# Reshaping a nanobody against 6-carboxy-5,6,7,8-tetrahydropterin synthase

The target, 6-carboxy-5,6,7,8-tetrahydropterin synthase from a Deltaproteobacteria bacterium: MFRVTQELRLCYGHRLLGHPGKCARLHGHNARVFLVLRAASVDAKGMVIDFDVLEQRARRYLDEALDHRMLLQQGDPACAALAGIGETFVALEVPPTAENLAKLIFEQLLRAGLPLAEVRLEEQPGSTASYGSP

The starting nanobody, numbered sequentially along its chain: QVQLQESGGGLVQPGGSLTLSCAASGYTIGIPGMGWFRQAPGKENEGVAAISIVFGRTTYADSVKGRFTISRDNAKDTVYLRMNSLKPEDTAIYYCASKLLLVVPSDEYDYWGQGTQVTVSS

Predicted structure:
């Protein structure tokens, strides 16, 4: 099996509502997103995918959907506060954990036609959550 | 661009059932949410049901809770609305709609289908 990996940067803020520690406060990450593809064969040009195409399409999604945004769970009181000052934010039905964000990115890019095997999200060096196809 | 194609509408007797389908295509980024809306003659458009495509969470209008079920088939990029115990007041044009981004404030859906007629009468 061939395996290719593309790294992209992602900057976001969030909090984990009800967390007993510091993650309950609004804070941010300069995260790394790893997109993993696997294939049994390559195309006529010897590629699983053109890295420039992969990066461009994934960058477009991240920039529009998540990058430099506050990621909050629906019902978090911070949602109303941000709306009250005219700020936008991303509202998730689940806690905005690295695990759920990895799933979100994976599922959205997969449906957009990128044949991903896995997404890994590294919020801090050494702390990585992954989601992918079985 | 994004296209939503509804199907499954028709004429049905009170108490009957129908299942609506909405197939999505042409998107360049994923679709985090899809929903069904309806507009009866002389009435405003109302939300009927919505589903999160990634996390599977569903919501329903009070008028349809317990009778309607929204579901998804991610392999076919299709969302369904199973409508049971249909009443004459369910008569409407049913529209499929999608949201491409979860960014708020925006309660509006970005893309809409053409609609499919559901008529409940004797």
């Amino acid at each position: 099996m061939f395996r290719v990996t593309q790294e992209l940067r992602l900057c976001y803020g969030h909090r984990l509502l009800g967390h007993p520690g510091k993650c309950a406060r609004l804070h941010g990450h300069n995260a790394r997103v790893f997109l993993v593809l696997r294939a049994a064969s390559v195309d006529a040009k010897g590629m699983v995918i053109d890295f420039d195409v992969l990066e461009q399409r994934a960058r477009r999604y991240l920039d529009e959907a998540l990058d430099h945004r506050m990621l909050l769970q629906q019902g978090d009181p911070a949602c109303a506060a941000l709306a009250g000052i005219g700020e936008t934010f991303v509202a998730l039905e689940v806690p905005p954990t690295a695990e759920n964000l990895a799933k979100l990115i994976f599922e959205q890019l997969l449906r957009a036609g990128l044949p991903l095997a896995e997404v890994r999200l590294e919020e801090q060096p050494g702390s990585t959550a992954s989601y992918g196809s079985p | 661009q994004v296209q939503l194609q509804e199907s499954g509408g028709g004429l049905v007797q009170p108490g009957g059932s129908l299942t609506l389908s909405c197939a999505a295509s042409g998107y360049t980024i994923g679709i985090p949410g899809m929903g069904w809306f309806r507009q009866a003659p002389g009435k405003e458009n109302e939300g009927v049901a919505a589903i999160s495509i990634v996390f599977g969470r569903t919501t329903y209008a009070d008028s349809v809770k317990g009778r309607f079920t929204i579901s998804r088939d991610n392999a076919k990029d299709t969302v369904y609305l199973r409508m049971n115990s249909l009443k004459p007041e369910d008569t409407a044009i049913y529209y499929c709609a999608s949201k491409l981004l979860l960014v708020v404030p925006s309660d509006e859906y970005d893309y809409w289908g053409q609609g499919t007629q559901v008529t409940v009468s004797s």

Every structure and binding effect here comes from computation rather than measurement.

## V54L/R57G

Is V54L/R57G beneficial, detrimental or neutral? Strongly detrimental, the prediction says. In the binder's CDR2, V54 rests against the target helix bearing K103, L104, E107 and Q108, and its backbone hydrogen-bonds to K103. The binder's R57 lies against target E93 and bonds to its backbone.

The mutant has no reliable modelled placement. Leucine may crowd the helix, and glycine removes the side chain that reaches E93, but we cannot separate the two effects. The parent sequence, meaning the best design so far, remains the starting one.

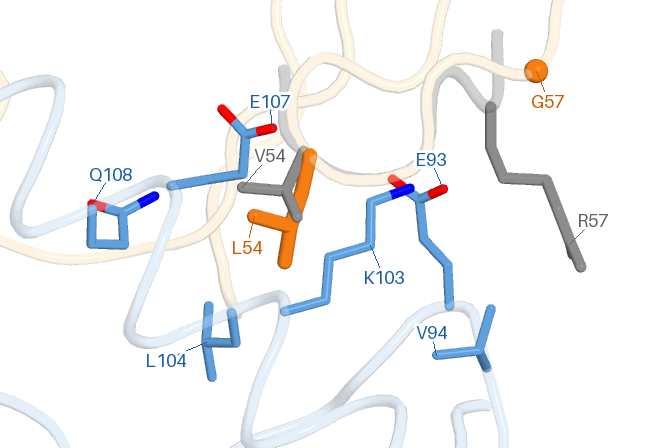
V54L/R57G near target E93, K103, L104, E107 and Q108, with old side chains in gray, new ones in orange and target residues in blue. Only one of the repeated predictions is pictured each time, with dashes for its possible hydrogen bonds; the description keeps to bonds found in a majority of the models.

## P105A

Is binding preserved in the P105A mutant? No, it is predicted to be reduced. The binder's P105, in CDR3, leans on T88 in a target loop, and with alanine the complex cannot be modelled with confidence. Proline restricts the backbone, so it may hold CDR3 in shape as well as supplying a contact. We keep it.

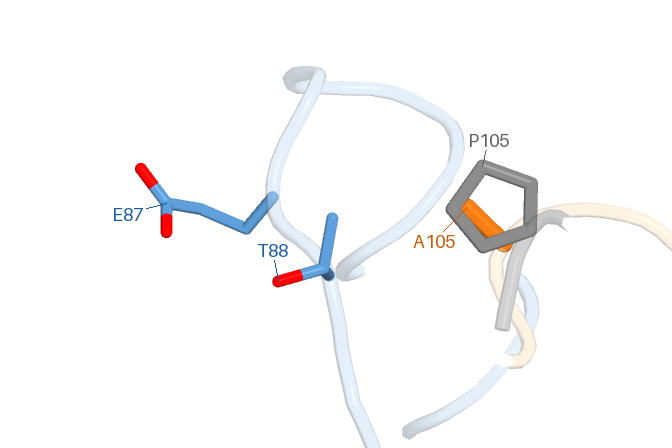
P105A beside target E87 and T88.

## I29Y

What does I29Y do to binding? Predicted binding becomes stronger. The binder's I29, in CDR1, touches Y61 on a target helix. Tyrosine keeps that contact and also reaches target E64, packing against it and forming a hydrogen bond.

A ring tipped with a hydroxyl seems well suited to a spot where an aromatic residue sits beside an acidic one. I29Y enters the parent sequence.

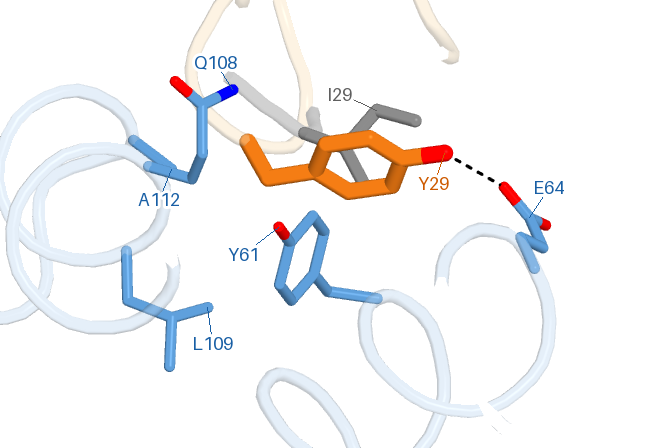
I29Y with target Y61, E64, Q108 and A112.

## L101W

Would L101W tighten or loosen the grip? Loosen it, according to the model. The binder's L101, in CDR3, lies against target E64 and A65, and tryptophan meets the same pair. Elsewhere, binder Y29 gains a hydrogen bond to target R60, and binder S52 settles against target E93.

These contacts do not explain the decline, though they show that adding contacts need not improve a design. Leucine stays.

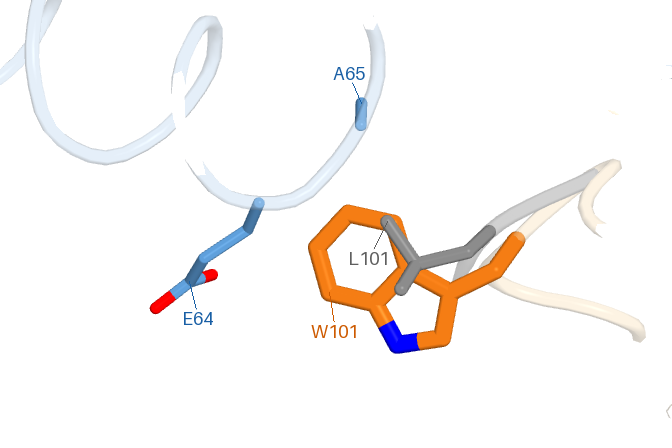
L101W against target E64 and A65.

## Y29R/I53E

Does the Y29R/I53E mutant hold on as well as its parent? No, it is predicted to hold far less well. The swaps remove the binder's Y29, with its contacts to target Y61 and E64, and put a charge at CDR2's I53, which only grazes target R111.

Arginine near E64 and glutamate near R111 might look complementary, yet no dependable docked arrangement emerges. Losing the ring could be responsible, as could losing a nonpolar side chain that supports CDR2. Neither swap is kept.

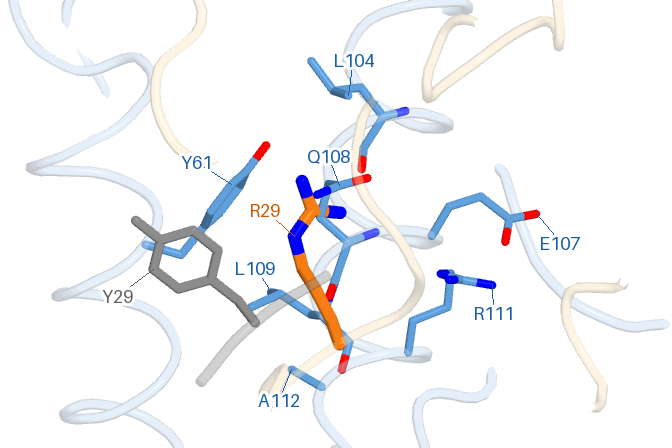
Y29R, with the mutant laid onto the earlier design's pose, near target Y61, Q108, R111 and A112.

## Y27R/L102F

Should we call Y27R/L102F helpful, harmful or neutral? Harmful, by prediction. In the parent sequence, CDR1's Y27 only brushes target R111, while CDR3's L102 pairs backbone to backbone with A91 on a target strand.

The mutant's position on the target is uncertain. Arginine could repel R111, or phenylalanine could be too bulky beside the strand. Both swaps are dropped.

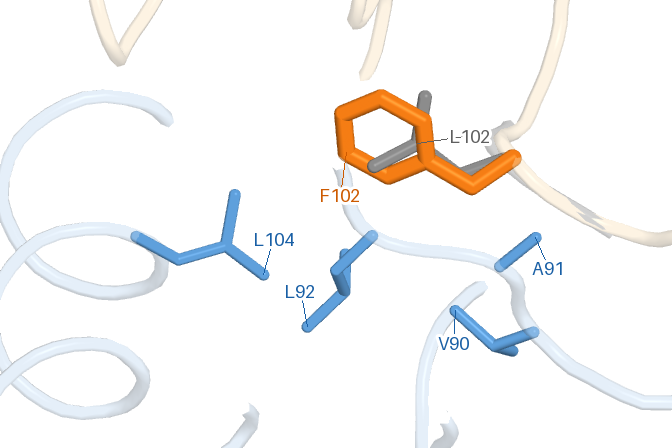
L102F near target V90, A91, L92 and L104.

## T28K/F55G

Does binding survive T28K/F55G? It is predicted to fall sharply. The binder's T28, in CDR1, touches target R60, while its F55, in CDR2, spreads across target V94, N100, K103 and L104.

Glycine gives up that whole aromatic surface, and lysine brings a positive charge near an arginine. Either might explain why the model finds no convincing fit, and the parent sequence stands.

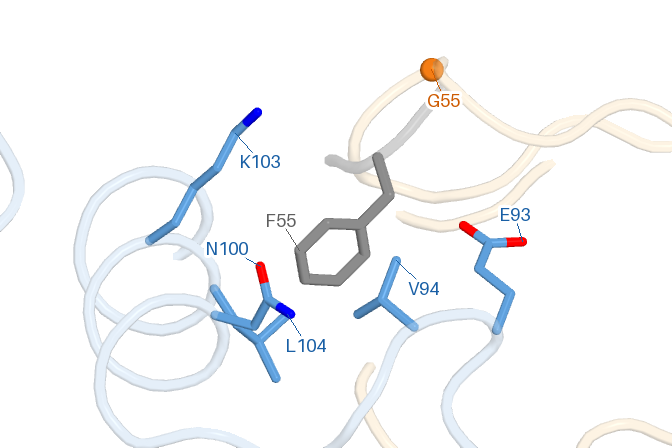
F55G, with the mutant laid onto the earlier design's pose, near target V94, N100, K103 and L104.

## G56L

What consequence does G56L have? Computed binding becomes much weaker. The binder's G56 has no lasting contact with the target, so contacts cannot tell us why the mutant lacks a trustworthy placement.

Glycine can adopt backbone angles that are costly for leucine. CDR2 may need such a turn to present its neighbours F55 and R57, and we retain G56.

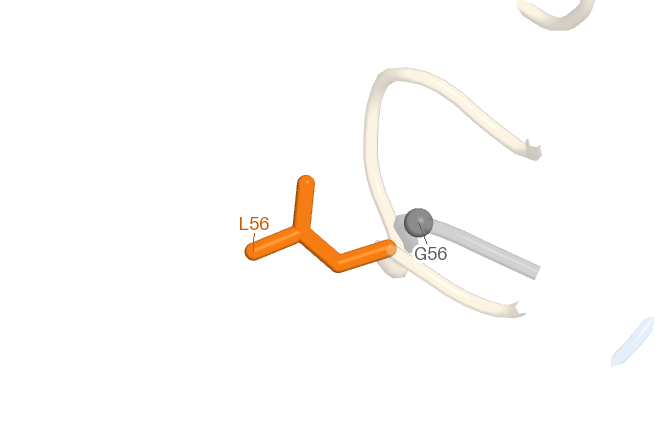
G56L, with no target residue close enough to be drawn.

## V103I/V104Y

Would V103I/V104Y make the grip tighter or looser? Tighter, in the prediction. At binder position 103 in CDR3, isoleucine touches target R69 and T88, just as valine does. At binder position 104, tyrosine keeps valine's packing and backbone hydrogen bond with target F89 and extends to A91. The binder's P105 also gains contact with target A83.

Larger side chains plausibly cover more of this surface while leaving the backbone pairing intact. Neither swap can claim the credit alone, and both join the parent sequence.

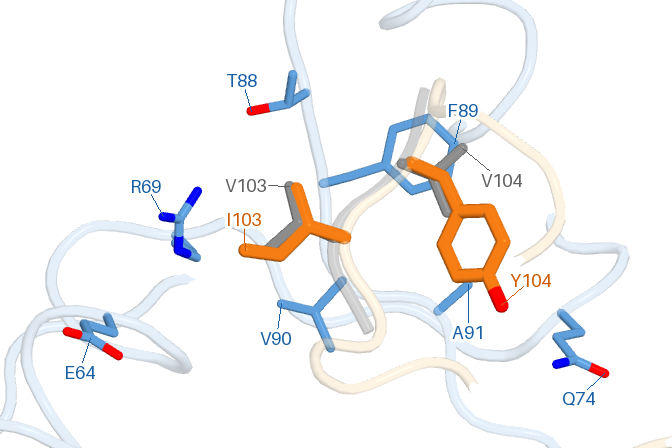
V103I/V104Y with target R69, T88, F89 and A91.

## L101Q/Y104F

Does L101Q/Y104F hold the target as well as before? No, the modelled hold is weaker. Where the binder's L101 packs against target E64 and A65, glutamine only skims E64. Phenylalanine at binder position 104 reproduces tyrosine's contacts with target F89 and A91, including the backbone bond.

The lost nonpolar packing at 101 is the more visible suspect, though the missing hydroxyl at 104 may also matter. We carry neither swap forward.

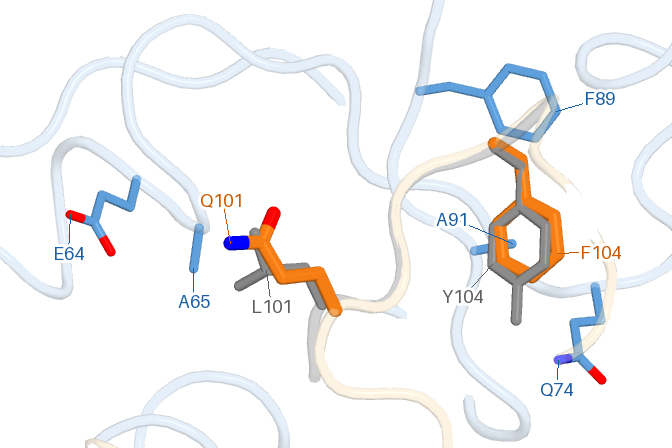
L101Q/Y104F near target E64, A65, F89 and A91.

## G30E

Is G30E a gain, a loss or neither? A large predicted loss. The binder's G30, in CDR1, uses its backbone to hydrogen-bond with both the backbone and the side chain of target Q108. Glutamate packs against target Q108 and R111, but the bond between backbones disappears, as does binder P32's contact with Q108.

Having no side chain probably lets CDR1 approach this helix closely. Glycine remains.

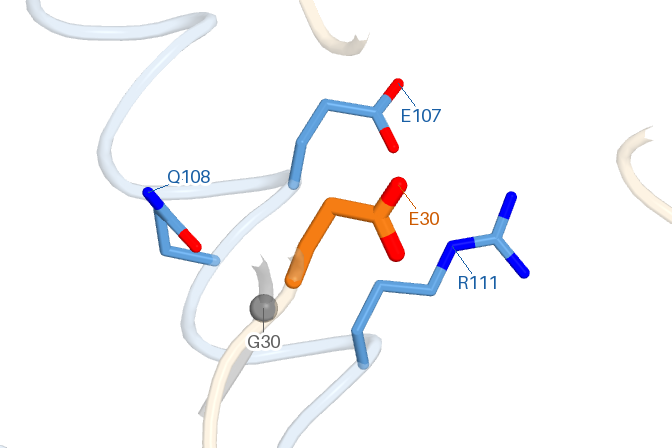
G30E beside target E107, Q108 and R111.

## Y104T/P105D

Is binding maintained with Y104T/P105D? No, it is expected to be greatly reduced. The binder's Y104 bonds to the backbone of target F89 and covers F89 and A91, while its P105 touches target A83, T88 and F89.

With two small polar residues in their place, the model cannot settle on a complex. Lost packing and a floppier CDR3 are both plausible causes, consistent with P105A. The parent sequence is unchanged.

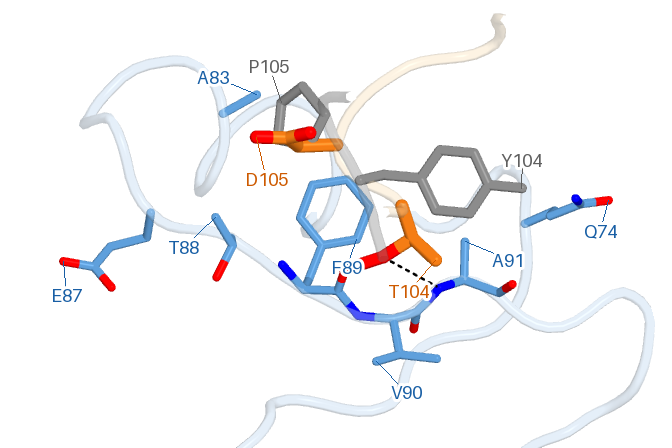
Y104T/P105D near target A83, T88, F89 and A91.

## P32N

How does P32N affect binding? It strengthens it in the model. The binder's P32, in CDR1, simply rests against target Q108, whereas asparagine forms a hydrogen bond with it.

Both asparagine and glutamine end in amides that can donate and accept hydrogen bonds, so the polar match is a reasonable explanation. Removing proline's backbone constraint may contribute too. P32N becomes part of the parent sequence.

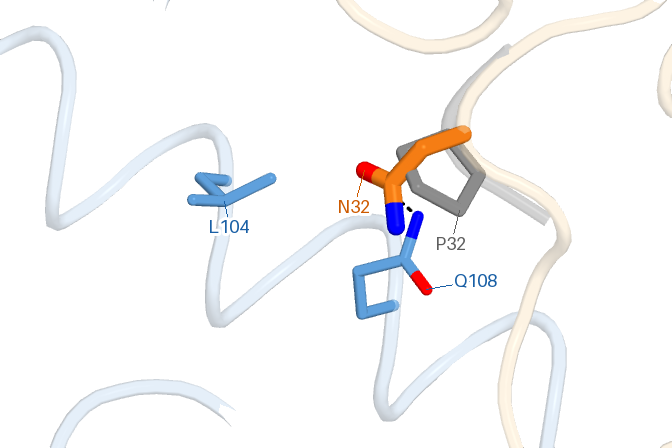
P32N with target L104 and Q108.

## L102M

Would L102M firm up or relax the grip? The prediction is that it relaxes. Methionine keeps binder L102's backbone bond with target A91 and adds a contact with target L92. However, binder I103 loses target T88, and binder G30 loses its bond to the backbone of target Q108, although binder I31 gains a hydrogen bond to Q108.

The longer, more flexible side chain may shift how the whole binder sits. We stay with leucine.

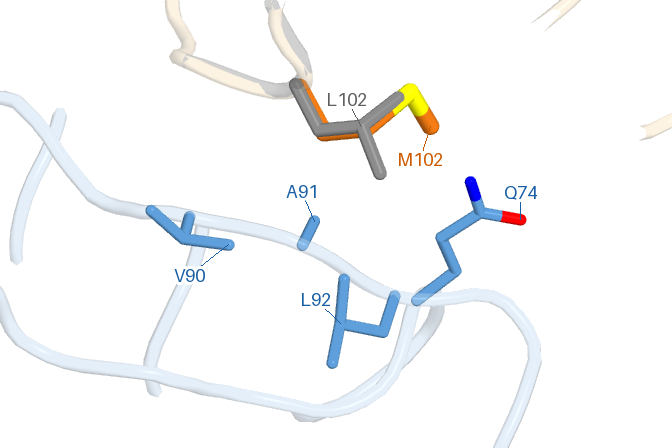
L102M alongside target V90, A91 and L92.

## L101I

Does the L101I mutant hold on as well as the parent sequence? No, its computed hold is far weaker. Isoleucine gives up binder L101's packing on target E64 and A65 and only just reaches target V90.

CDR1 changes too: Y29 stops packing on target E64, G30 loses its bond to the backbone of target Q108, and N32 loses its bond to Q108. New contacts from binder T28, Y29 and I31 to target R111, A112 and Q108, respectively, apparently do not compensate. Isoleucine is the same size as leucine but branches nearer the backbone, so shape seems to matter here. The swap is discarded.

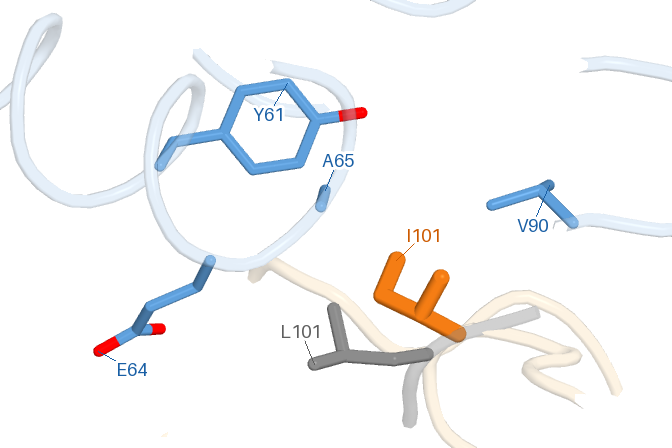
L101I near target Y61, E64, A65 and V90.

## L102A

Is L102A beneficial, detrimental or neutral? The model finds it strongly detrimental. Binder L102's backbone bond to target A91 vanishes, and alanine makes only glancing contact with target F89, V90 and A91. CDR1 suffers the same three losses as in L101I, despite new contacts from binder Y29, I31 and L101 to target A112, Q108 and V90, respectively.

Alanine has the same backbone groups as leucine, which suggests that leucine's side chain helps hold them in position. L102 is retained.

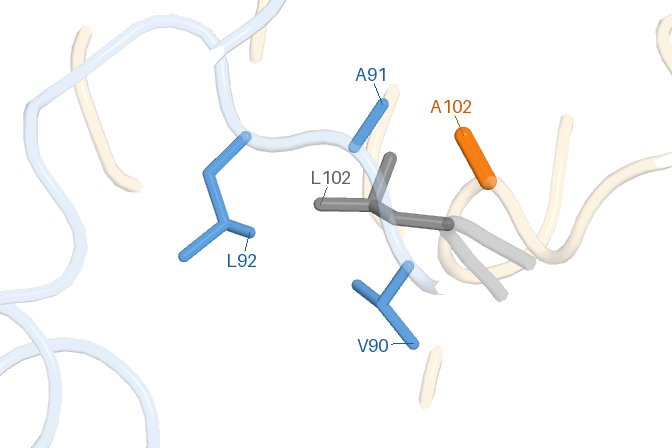
L102A beside target V90, A91 and L92.

## What does this target want from a binder?

The best design carries I29Y/P32N/V103I/V104Y. It is predicted to bind far better than the starting nanobody, though its modelled interface is only moderately confident.

Its sequence: QVQLQESGGGLVQPGGSLTLSCAASGYTYGINGMGWFRQAPGKENEGVAAISIVFGRTTYADSVKGRFTISRDNAKDTVYLRMNSLKPEDTAIYYCASKLLLIYPSDEYDYWGQGTQVTVSS

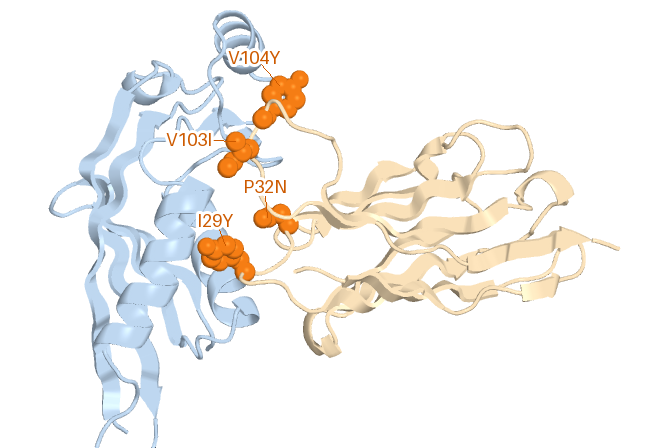
The whole final complex, with the target in pale blue, the binder in pale orange and the side chains that differ from the start as orange spheres.

In CDR1, the predictions favor tyrosine at 29 to meet target Y61 and E64, with glycine at 30 and asparagine at 32 to hydrogen-bond with target Q108. In CDR2, they favor keeping G56 and the residues around it: V54 against the target's K103 helix, F55 across V94, N100 and K103, and R57 beside E93. Those three were only changed in double mutants, so their individual importance is less certain.

In CDR3, they favor leucine at 101 against target E64 and A65, and leucine at 102, whose backbone pairs with target A91. Next come isoleucine at 103 against target R69 and T88, tyrosine at 104 pairing with target F89, and proline at 105 against target A83 and T88.

The predictions argue against replacing the binder's glycines at 30 and 56, changing the size or branching of its leucines at 101 and 102, or trading nonpolar packing for a hoped-for charge pair. Above all, they favor added contacts that leave the backbone bonds to target F89, A91 and Q108 in place.